Biochemist: How does a binder grip a patch of helices and loops where greasy side chains lie among charges and amides? Covering the former sheds water favorably, but the latter need partners when buried. Here the binder is a nanobody, and the target is ribosomal RNA large subunit methyltransferase H from Methylococcus capsulatus.

The target sequence is MQLNLVCVGERMPSWVNEGYEEYARRLPRECALMLREIAPGKRTRNCDIQRILADEGQRMLAAVGGNAHIVTLDVGGKDWSTRELAEVLARWLREGRDIALLVGGPDGLSDACRQRAAESWSLSRMTFPHPLVRVIVAEQLYRAWTLLNNHPYHR

The starting nanobody is EVQLVESGGGLVQPGGSLRLSCAASGFTLSKYLMSWVRQAPGKGLEWIGRINSEDIIIYNPSLQSLVTISRDNSKNTLYLQMNSLRAEDTATYYCARSKPGKPMEYDYWGQGTTVTVSS

The two are predicted to dock like this:
Amino acid sequence: MQLNLVCVGERMPSWVNEGYEEYARRLPRECALMLREIAPGKRTRNCDIQRILADEGQRMLAAVGGNAHIVTLDVGGKDWSTRELAEVLARWLREGRDIALLVGGPDGLSDACRQRAAESWSLSRMTFPHPLVRVIVAEQLYRAWTLLNNHPYHR
Amino acid sequence: EVQLVESGGGLVQPGGSLRLSCAASGFTLSKYLMSWVRQAPGKGLEWIGRINSEDIIIYNPSLQSLVTISRDNSKNTLYLQMNSLRAEDTATYYCARSKPGKPMEYDYWGQGTTVTVSS
């Protein structure tokens, strides 16, 4: 099973890339985490945000396979605890389908992405800057995996 | 001394069911990541599933409809329930203790119990 983290946003600061890789490289082949960056749409004066979101969303959906299990990162999603996320990861591993985790840009995800979602995950009721979200997702997935496999990190 | 002893194997007809047991001694089974693994004659090892210290169970996706893992902490015993057995399920079945954080690396194995599925 592969975890595909599809994020709107490119050319991140080095601390973001290093933070992401710190945790992503710790995940084993059974749930390898792969990052796919989507170029953000150009936001100009008087731009149509809904058209930008739709374009970003279509490119995100094109980056994942047609049979992928889509999970959106959204403040309205389920606020899983560490144990609940571990149970979710266990379910994904049992099903064996590739997982696509979709993280939108500053204006969020398109309706098309939300409509395709099999599940929705909220990291917190708090708002995080978008570059930080990918780092948190990588760390939380690793923490869930360590809980599943009795690695002391999760404590 | 850590020991794992599997039992409950034997001859069973196709379509039958069997429950294997793994009695653990020298450690508290519920504090460890425990796995069931099988080896068919002339084949490599095939992982069946595992249970962690938080009672979360993960199965091999190809086997999950056929097997159920459980644990009785009062008896320090791990179980594998197998249903709808077929000739291809003929194998030696092992329980094994995984190294922490390394689910496919085992530090202790049982001797195995043999299951033969034959008409």

Structural biologist: All the structures and effects we discuss are a model's predictions, plausible but unverified by measurement. Numbering runs sequentially along each chain, with no antibody scheme. Each variant is compared with the parent sequence, meaning the best design so far.

Biochemist: Binder I56, in CDR2, rests against target E87 and L148. Does I56V leave binding increased, decreased or unchanged?

Structural biologist: Sharply decreased, in the prediction. No reliable pose emerges, but valine is one carbon shorter and may fall short of that surface.

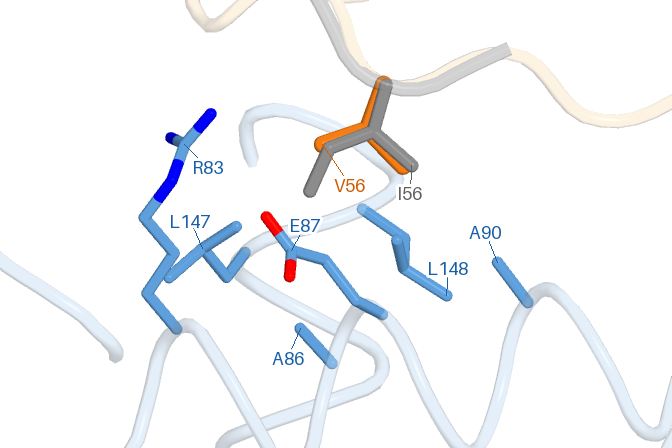
I56V near target R83, A86, E87, A90, L147 and L148, with the old side chain gray, the new one orange and target residues blue. In every panel, a dashed line is a polar contact in that particular model; the text follows the consensus of the predictions, so the two can differ.

Biochemist: Binder R50, in CDR2, forms a salt bridge with target E30 and a hydrogen bond to N149. Binder P103, in CDR3, lies against target W145 and N149. Is R50N/I56F/P103L a help, a hindrance or neither?

Structural biologist: A predicted hindrance. The binder's placement is uncertain. Asparagine cannot keep the salt bridge, but any of the three swaps could be responsible.

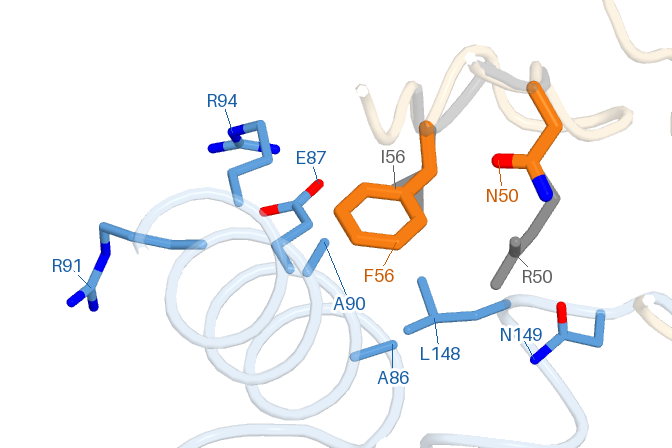
I56F and R50N laid onto the parent's pose, near target residues including E87, L148 and N149.

Biochemist: Binder I58, in CDR2, nestles against target A90, L93 and L148. Is binding gained or reduced with I58N?

Structural biologist: Greatly reduced, as modelled, with no dependable pose. A polar amide probably suits those hydrocarbon side chains poorly, since they cannot replace its hydrogen bonds to water.

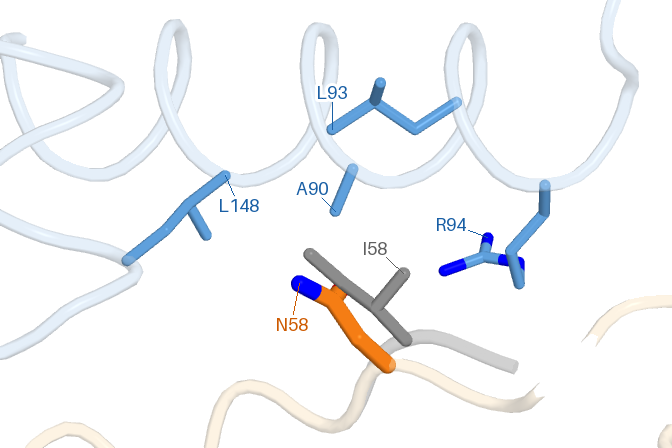
I58N near target A90, L93, R94 and L148.

Biochemist: Binder L33, in CDR1, touches target N149 and N150. Binder N52, in CDR2, hydrogen-bonds to the target backbone at L147 and L148. Does L33F/N52E lose or gain affinity?

Structural biologist: It is expected to lose a great deal. The new contacts are unclear, though glutamate cannot donate hydrogen bonds as asparagine does, and phenylalanine adds bulk. Either might matter.

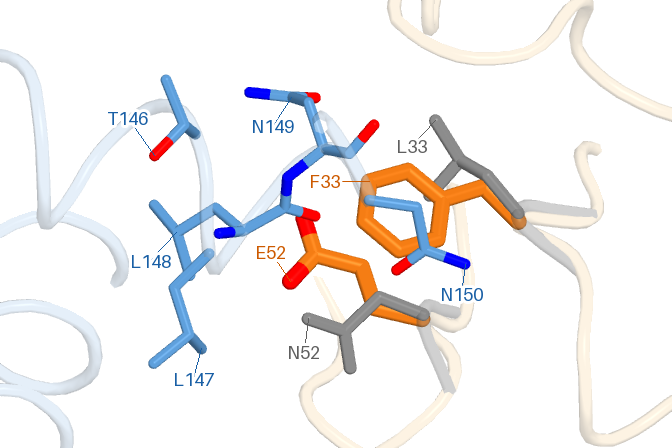
L33F/N52E laid onto the parent's pose, beside target T146 through N150.

Biochemist: After L33F alone, at that same contact, does the nanobody bind more or less avidly?

Structural biologist: Far less avidly, the model suggests, again without a settled pose. This swap suffices for a large loss, perhaps because the ring crowds target N149 and N150. The separate cost of N52E remains unknown.

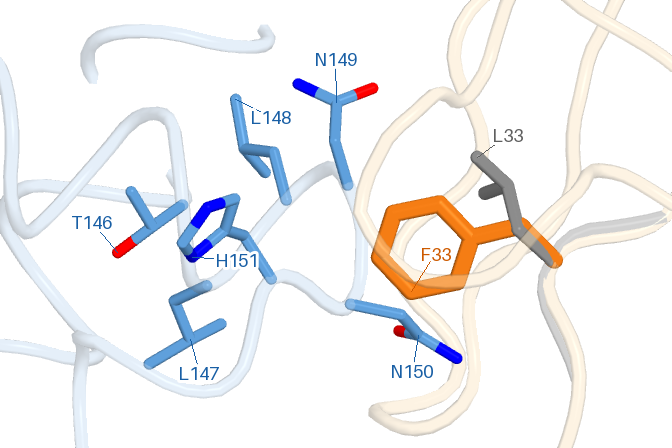
L33F laid onto the parent's pose, beside target T146 through H151.

Biochemist: Binder G101, in CDR3, shares a backbone-to-backbone hydrogen bond with target N149. How would you classify G101E?

Structural biologist: Predicted binding is increased, and the swap enters the parent sequence. E101 trades that bond for contact with target P152, while binder P103 reaches target H151 and binder M104 meets target W145. Binder E54 loses its backbone bond to target R83 and its contact with L147, and binder I56 leaves target E87. The benefit may come from a resettled CDR3, since the new charge has no evident partner.

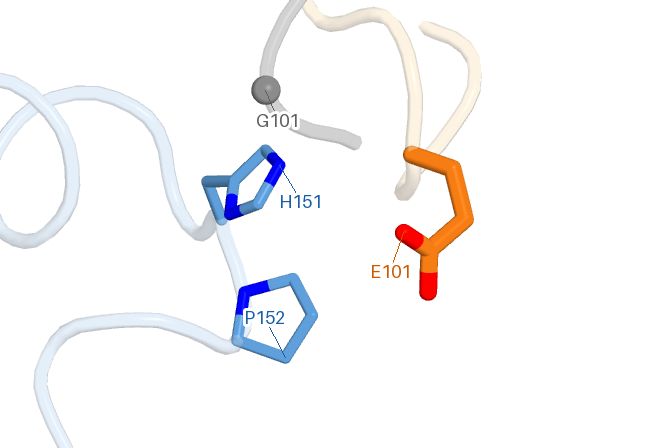
G101E near target H151 and P152, with the old binder laid onto the new pose.

Biochemist: Binder S53, in CDR2, hydrogen-bonds to target N150 through both backbone and side chain. Binder L33 and I56 now touch target N149 and L148, respectively. What is your verdict on L33F/S53G/I56L?

Structural biologist: A major hindrance to computed binding, leaving no trustworthy pose. Glycine removes a bonding hydroxyl, but L33F could explain the loss by itself.

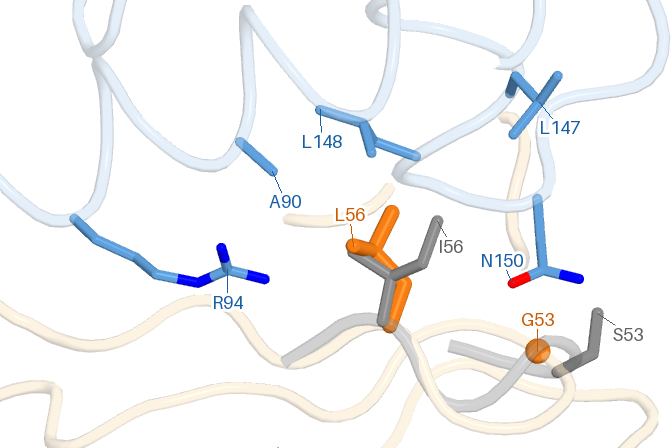
I56L and S53G laid onto the parent's pose, near target A90, R94, L147, L148 and N150.

Biochemist: R50H/N52H changes the binder's links to target E30 and N149 and to the backbone of L147 and L148. Is binding gained or reduced?

Structural biologist: Heavily reduced, by prediction. The geometry is unresolved, but histidine is shorter than arginine, mostly neutral and bulkier than asparagine, so it plausibly imitates neither.

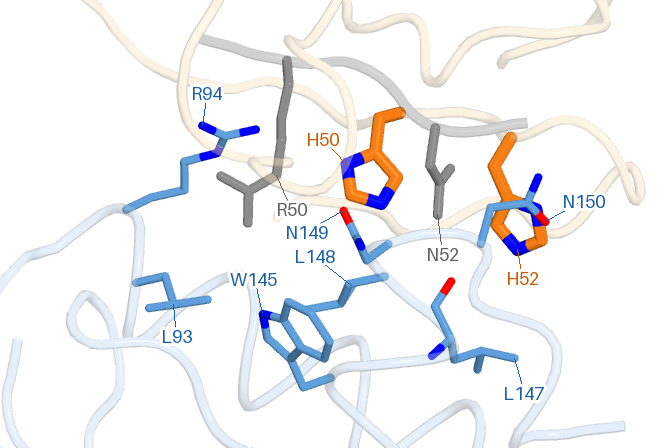
R50H/N52H near target residues including W145, L147, L148 and N149.

Biochemist: Binder E101 leans on target P152. Does E101P lose or gain affinity?

Structural biologist: It loses much of its predicted affinity and cannot be placed with confidence. Proline restricts the backbone, which may be awkward for the loop in this particular parent sequence.

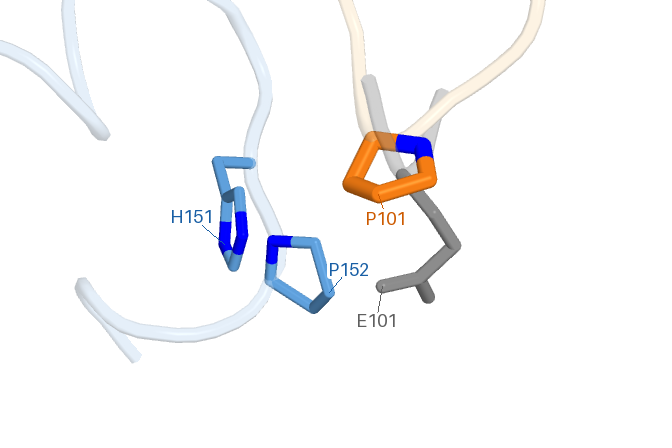
E101P near target H151 and P152.

Biochemist: Binder Y32, in CDR1, only grazes target N150. Is binding more or less avid after Y32Q?

Structural biologist: Much less avid, in the model. No convincing pose appears, and so faint an original contact doesn't explain the loss.

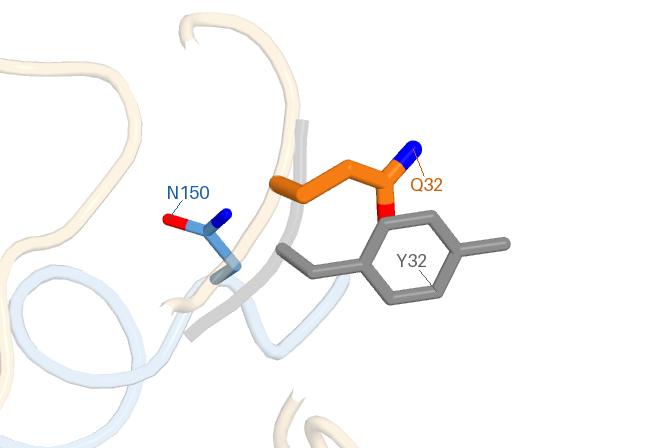
Y32Q near target N150.

Biochemist: Binder Y59, in CDR2, has no lasting contact with the target. Is binding increased, decreased or unchanged with Y59A?

Structural biologist: Increased, as computed, so Y59A joins G101E in the parent sequence. Alanine makes no consistent contact either, and binder framework residue Q64 loses its hydrogen bond to the backbone of target R94. The contacts leave this gain unexplained.

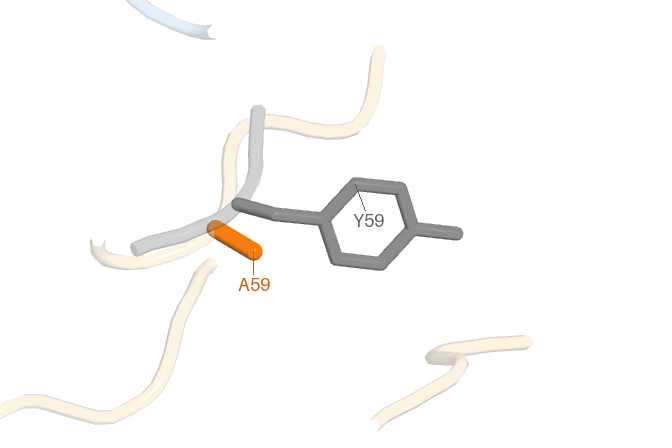
Y59A, with no target residue close enough to draw.

Biochemist: Binder P103 now sits against target W145, N149 and H151. Does P103T help or hinder?

Structural biologist: It hinders predicted binding severely. Threonine keeps only the contact with target N149. Proline's ring probably offers the tryptophan a better nonpolar face while also bracing the loop.

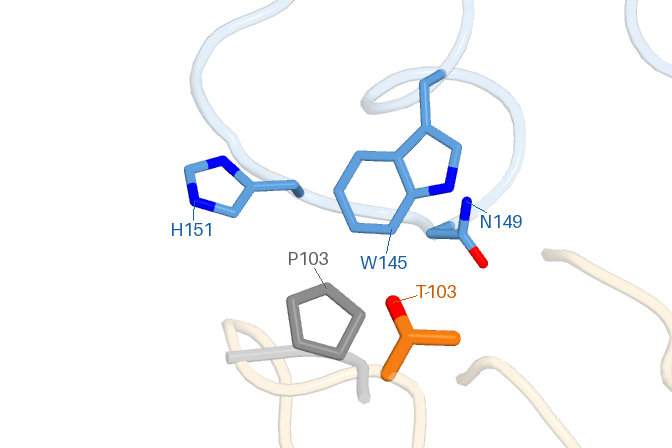
P103T near target W145, N149 and H151.

Biochemist: In this parent sequence, binder I58 touches target A90 and L93, and the backbone of binder E101 hydrogen-bonds to target H151. Is binding gained or reduced with I58V/E101P?

Structural biologist: Neither; the prediction is about the same, and the parent sequence stays. V58 keeps both contacts, while P101 merely brushes target W145 and H151. Binder I56 regains target E87, and binder A59 and P61 meet target R94, but binder P103 and M104 let go of target H151 and W145. Gains around CDR2 may offset losses in CDR3, so the cost of proline here seems to depend on context.

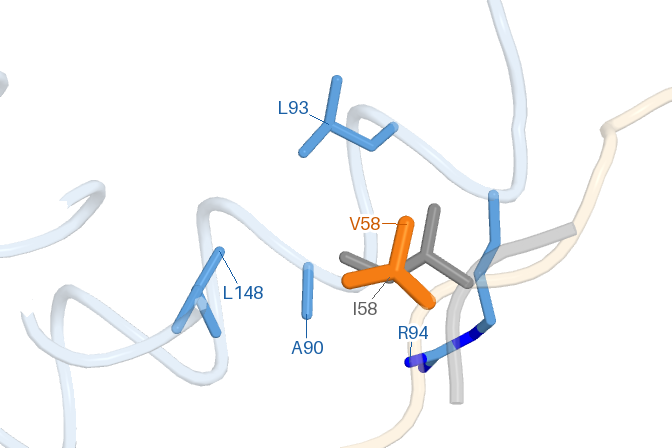
I58V near target A90, L93, R94 and L148.

Biochemist: Binder I56 touches only target L148, with binder I58 still on target A90 and L93. Does I56M/I58V lose or gain affinity?

Structural biologist: It gains modelled affinity, and both swaps are carried forward. M56 stretches across target R83, A86, E87, L147 and L148. V58 adds target L148, and binder P61 meets target R94. Methionine's long, flexible chain plausibly follows this surface better, though neither swap is seen alone.

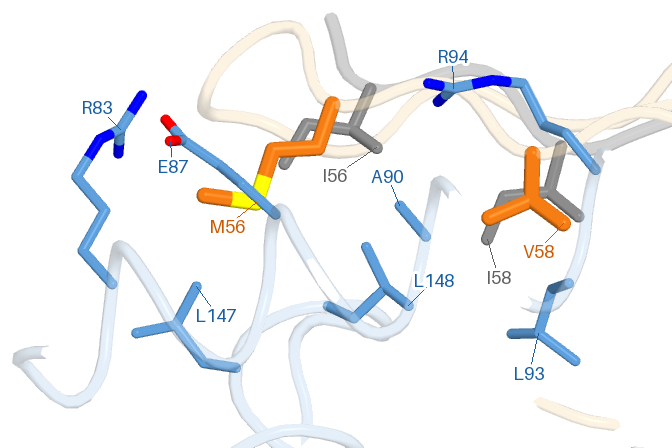
I56M/I58V near target R83, E87, A90, L93, R94, L147 and L148.

Biochemist: Binder E54, in CDR2, holds target R83 by a salt bridge and a backbone hydrogen bond. Binder Y32 skims target N150, and binder E101 touches target P152. After Y32S/E54L/E101G, is binding more or less avid?

Structural biologist: More avid, the prediction suggests, and all three enter the parent sequence. L54 gives up the salt bridge, keeps the backbone bond and settles against target L147. S32 still skims target N150, G101 restores the backbone bond to target N149, and binder A59 meets target R94. Binder V58, P103 and M104 lose target L148, H151 and W145, respectively. Nonpolar contact may repay the lost charge pair, but the credit cannot be divided.

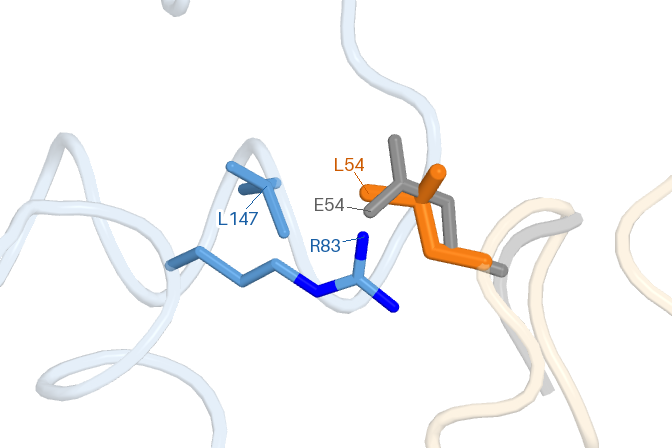
E54L near target R83 and L147.

Biochemist: Binder K31, in CDR1, scarcely reaches target N150, while binder M56 and G101 make the contacts you just described. How would you classify K31S/M56L/G101P?

Structural biologist: Expected binding is greatly decreased. S31 remains marginal, L56 keeps only target E87 and L148, and P101 touches target H151 but lacks the bond to N149. Shorter reach, the missing bond or both could be responsible.

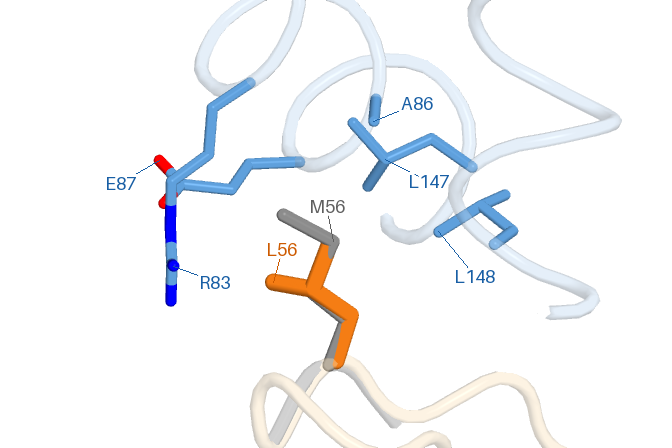
M56L near target R83, A86, E87, L147 and L148.

Biochemist: Binder M56 spans the target from R83 and E87 across to L147 and L148. Is M56Y a help or a hindrance?

Structural biologist: A large hindrance, as modelled. Tyrosine keeps most of those contacts and hydrogen-bonds to both the backbone and side chain of target R83, although binder A59 loses target R94. The contacts hardly explain such a drop; perhaps the rigid ring fits only with strain.

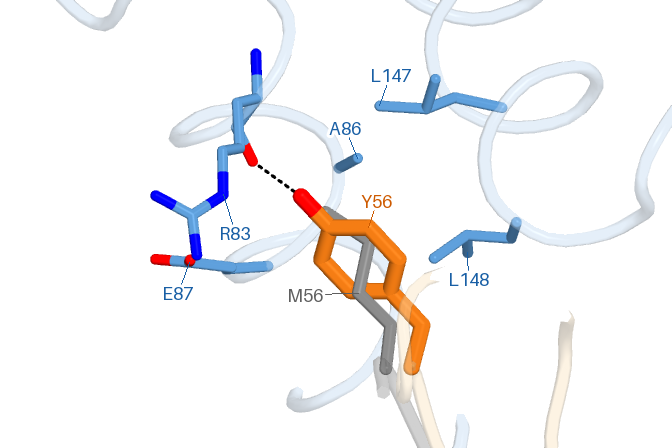
M56Y near target R83, A86, E87, L147 and L148.

Biochemist: Binder R50 still pairs with target E30 and bonds to N149. Is binding gained or reduced with R50Q?

Structural biologist: Steeply reduced, in the prediction. Glutamine keeps the hydrogen bond but loses the salt bridge, and binder P61 and P103 slip off target R94 and W145. Arginine's charge and reach probably help seat the wider interface.

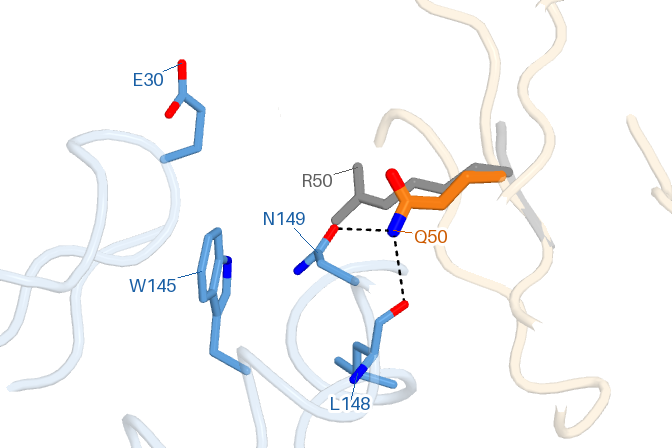
R50Q near target E30, W145, L148 and N149.

Biochemist: Which design ranks highest overall?

Structural biologist: The one carrying Y32S/E54L/I56M/I58V/Y59A, with glycine again at binder position 101. It is predicted to bind far better than the start, and its interface is modelled with confidence.

Its sequence is EVQLVESGGGLVQPGGSLRLSCAASGFTLSKSLMSWVRQAPGKGLEWIGRINSLDMIVANPSLQSLVTISRDNSKNTLYLQMNSLRAEDTATYYCARSKPGKPMEYDYWGQGTTVTVSS

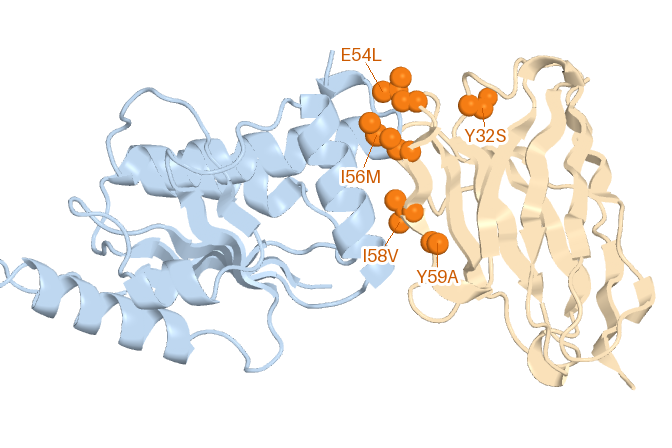
The whole final complex, with the target pale blue, the binder pale orange and side chains that differ from the start as orange spheres.

Biochemist: So what does this target want from a binder?

Structural biologist: The predictions favor an interface carried mainly by CDR2. Its polar anchors are binder R50, facing target E30 and N149, and binder N52 and S53, bonding to target L147, L148 and N150. Of those three, only the arginine is probed alone. Beside them, the favored side chains are aliphatic: flexible methionine at binder 56, valine or isoleucine at binder 58 against target A90 and L93, and, less certainly, leucine at binder 54 against target L147. Alanine is preferred over tyrosine at binder 59. From the other loops, binder L33 covers target N149 and N150, and binder P103 covers target W145 and N149.

On the binder, the predictions argue against removing the charge at 50, against phenylalanine at 33, valine or tyrosine at 56, asparagine at 58 and threonine at 103. Position 101 accepts glycine or glutamate, while proline is risky. Glutamine at 32 fares badly even though serine appears there in the best design, so a position with little target contact is not automatically free to change.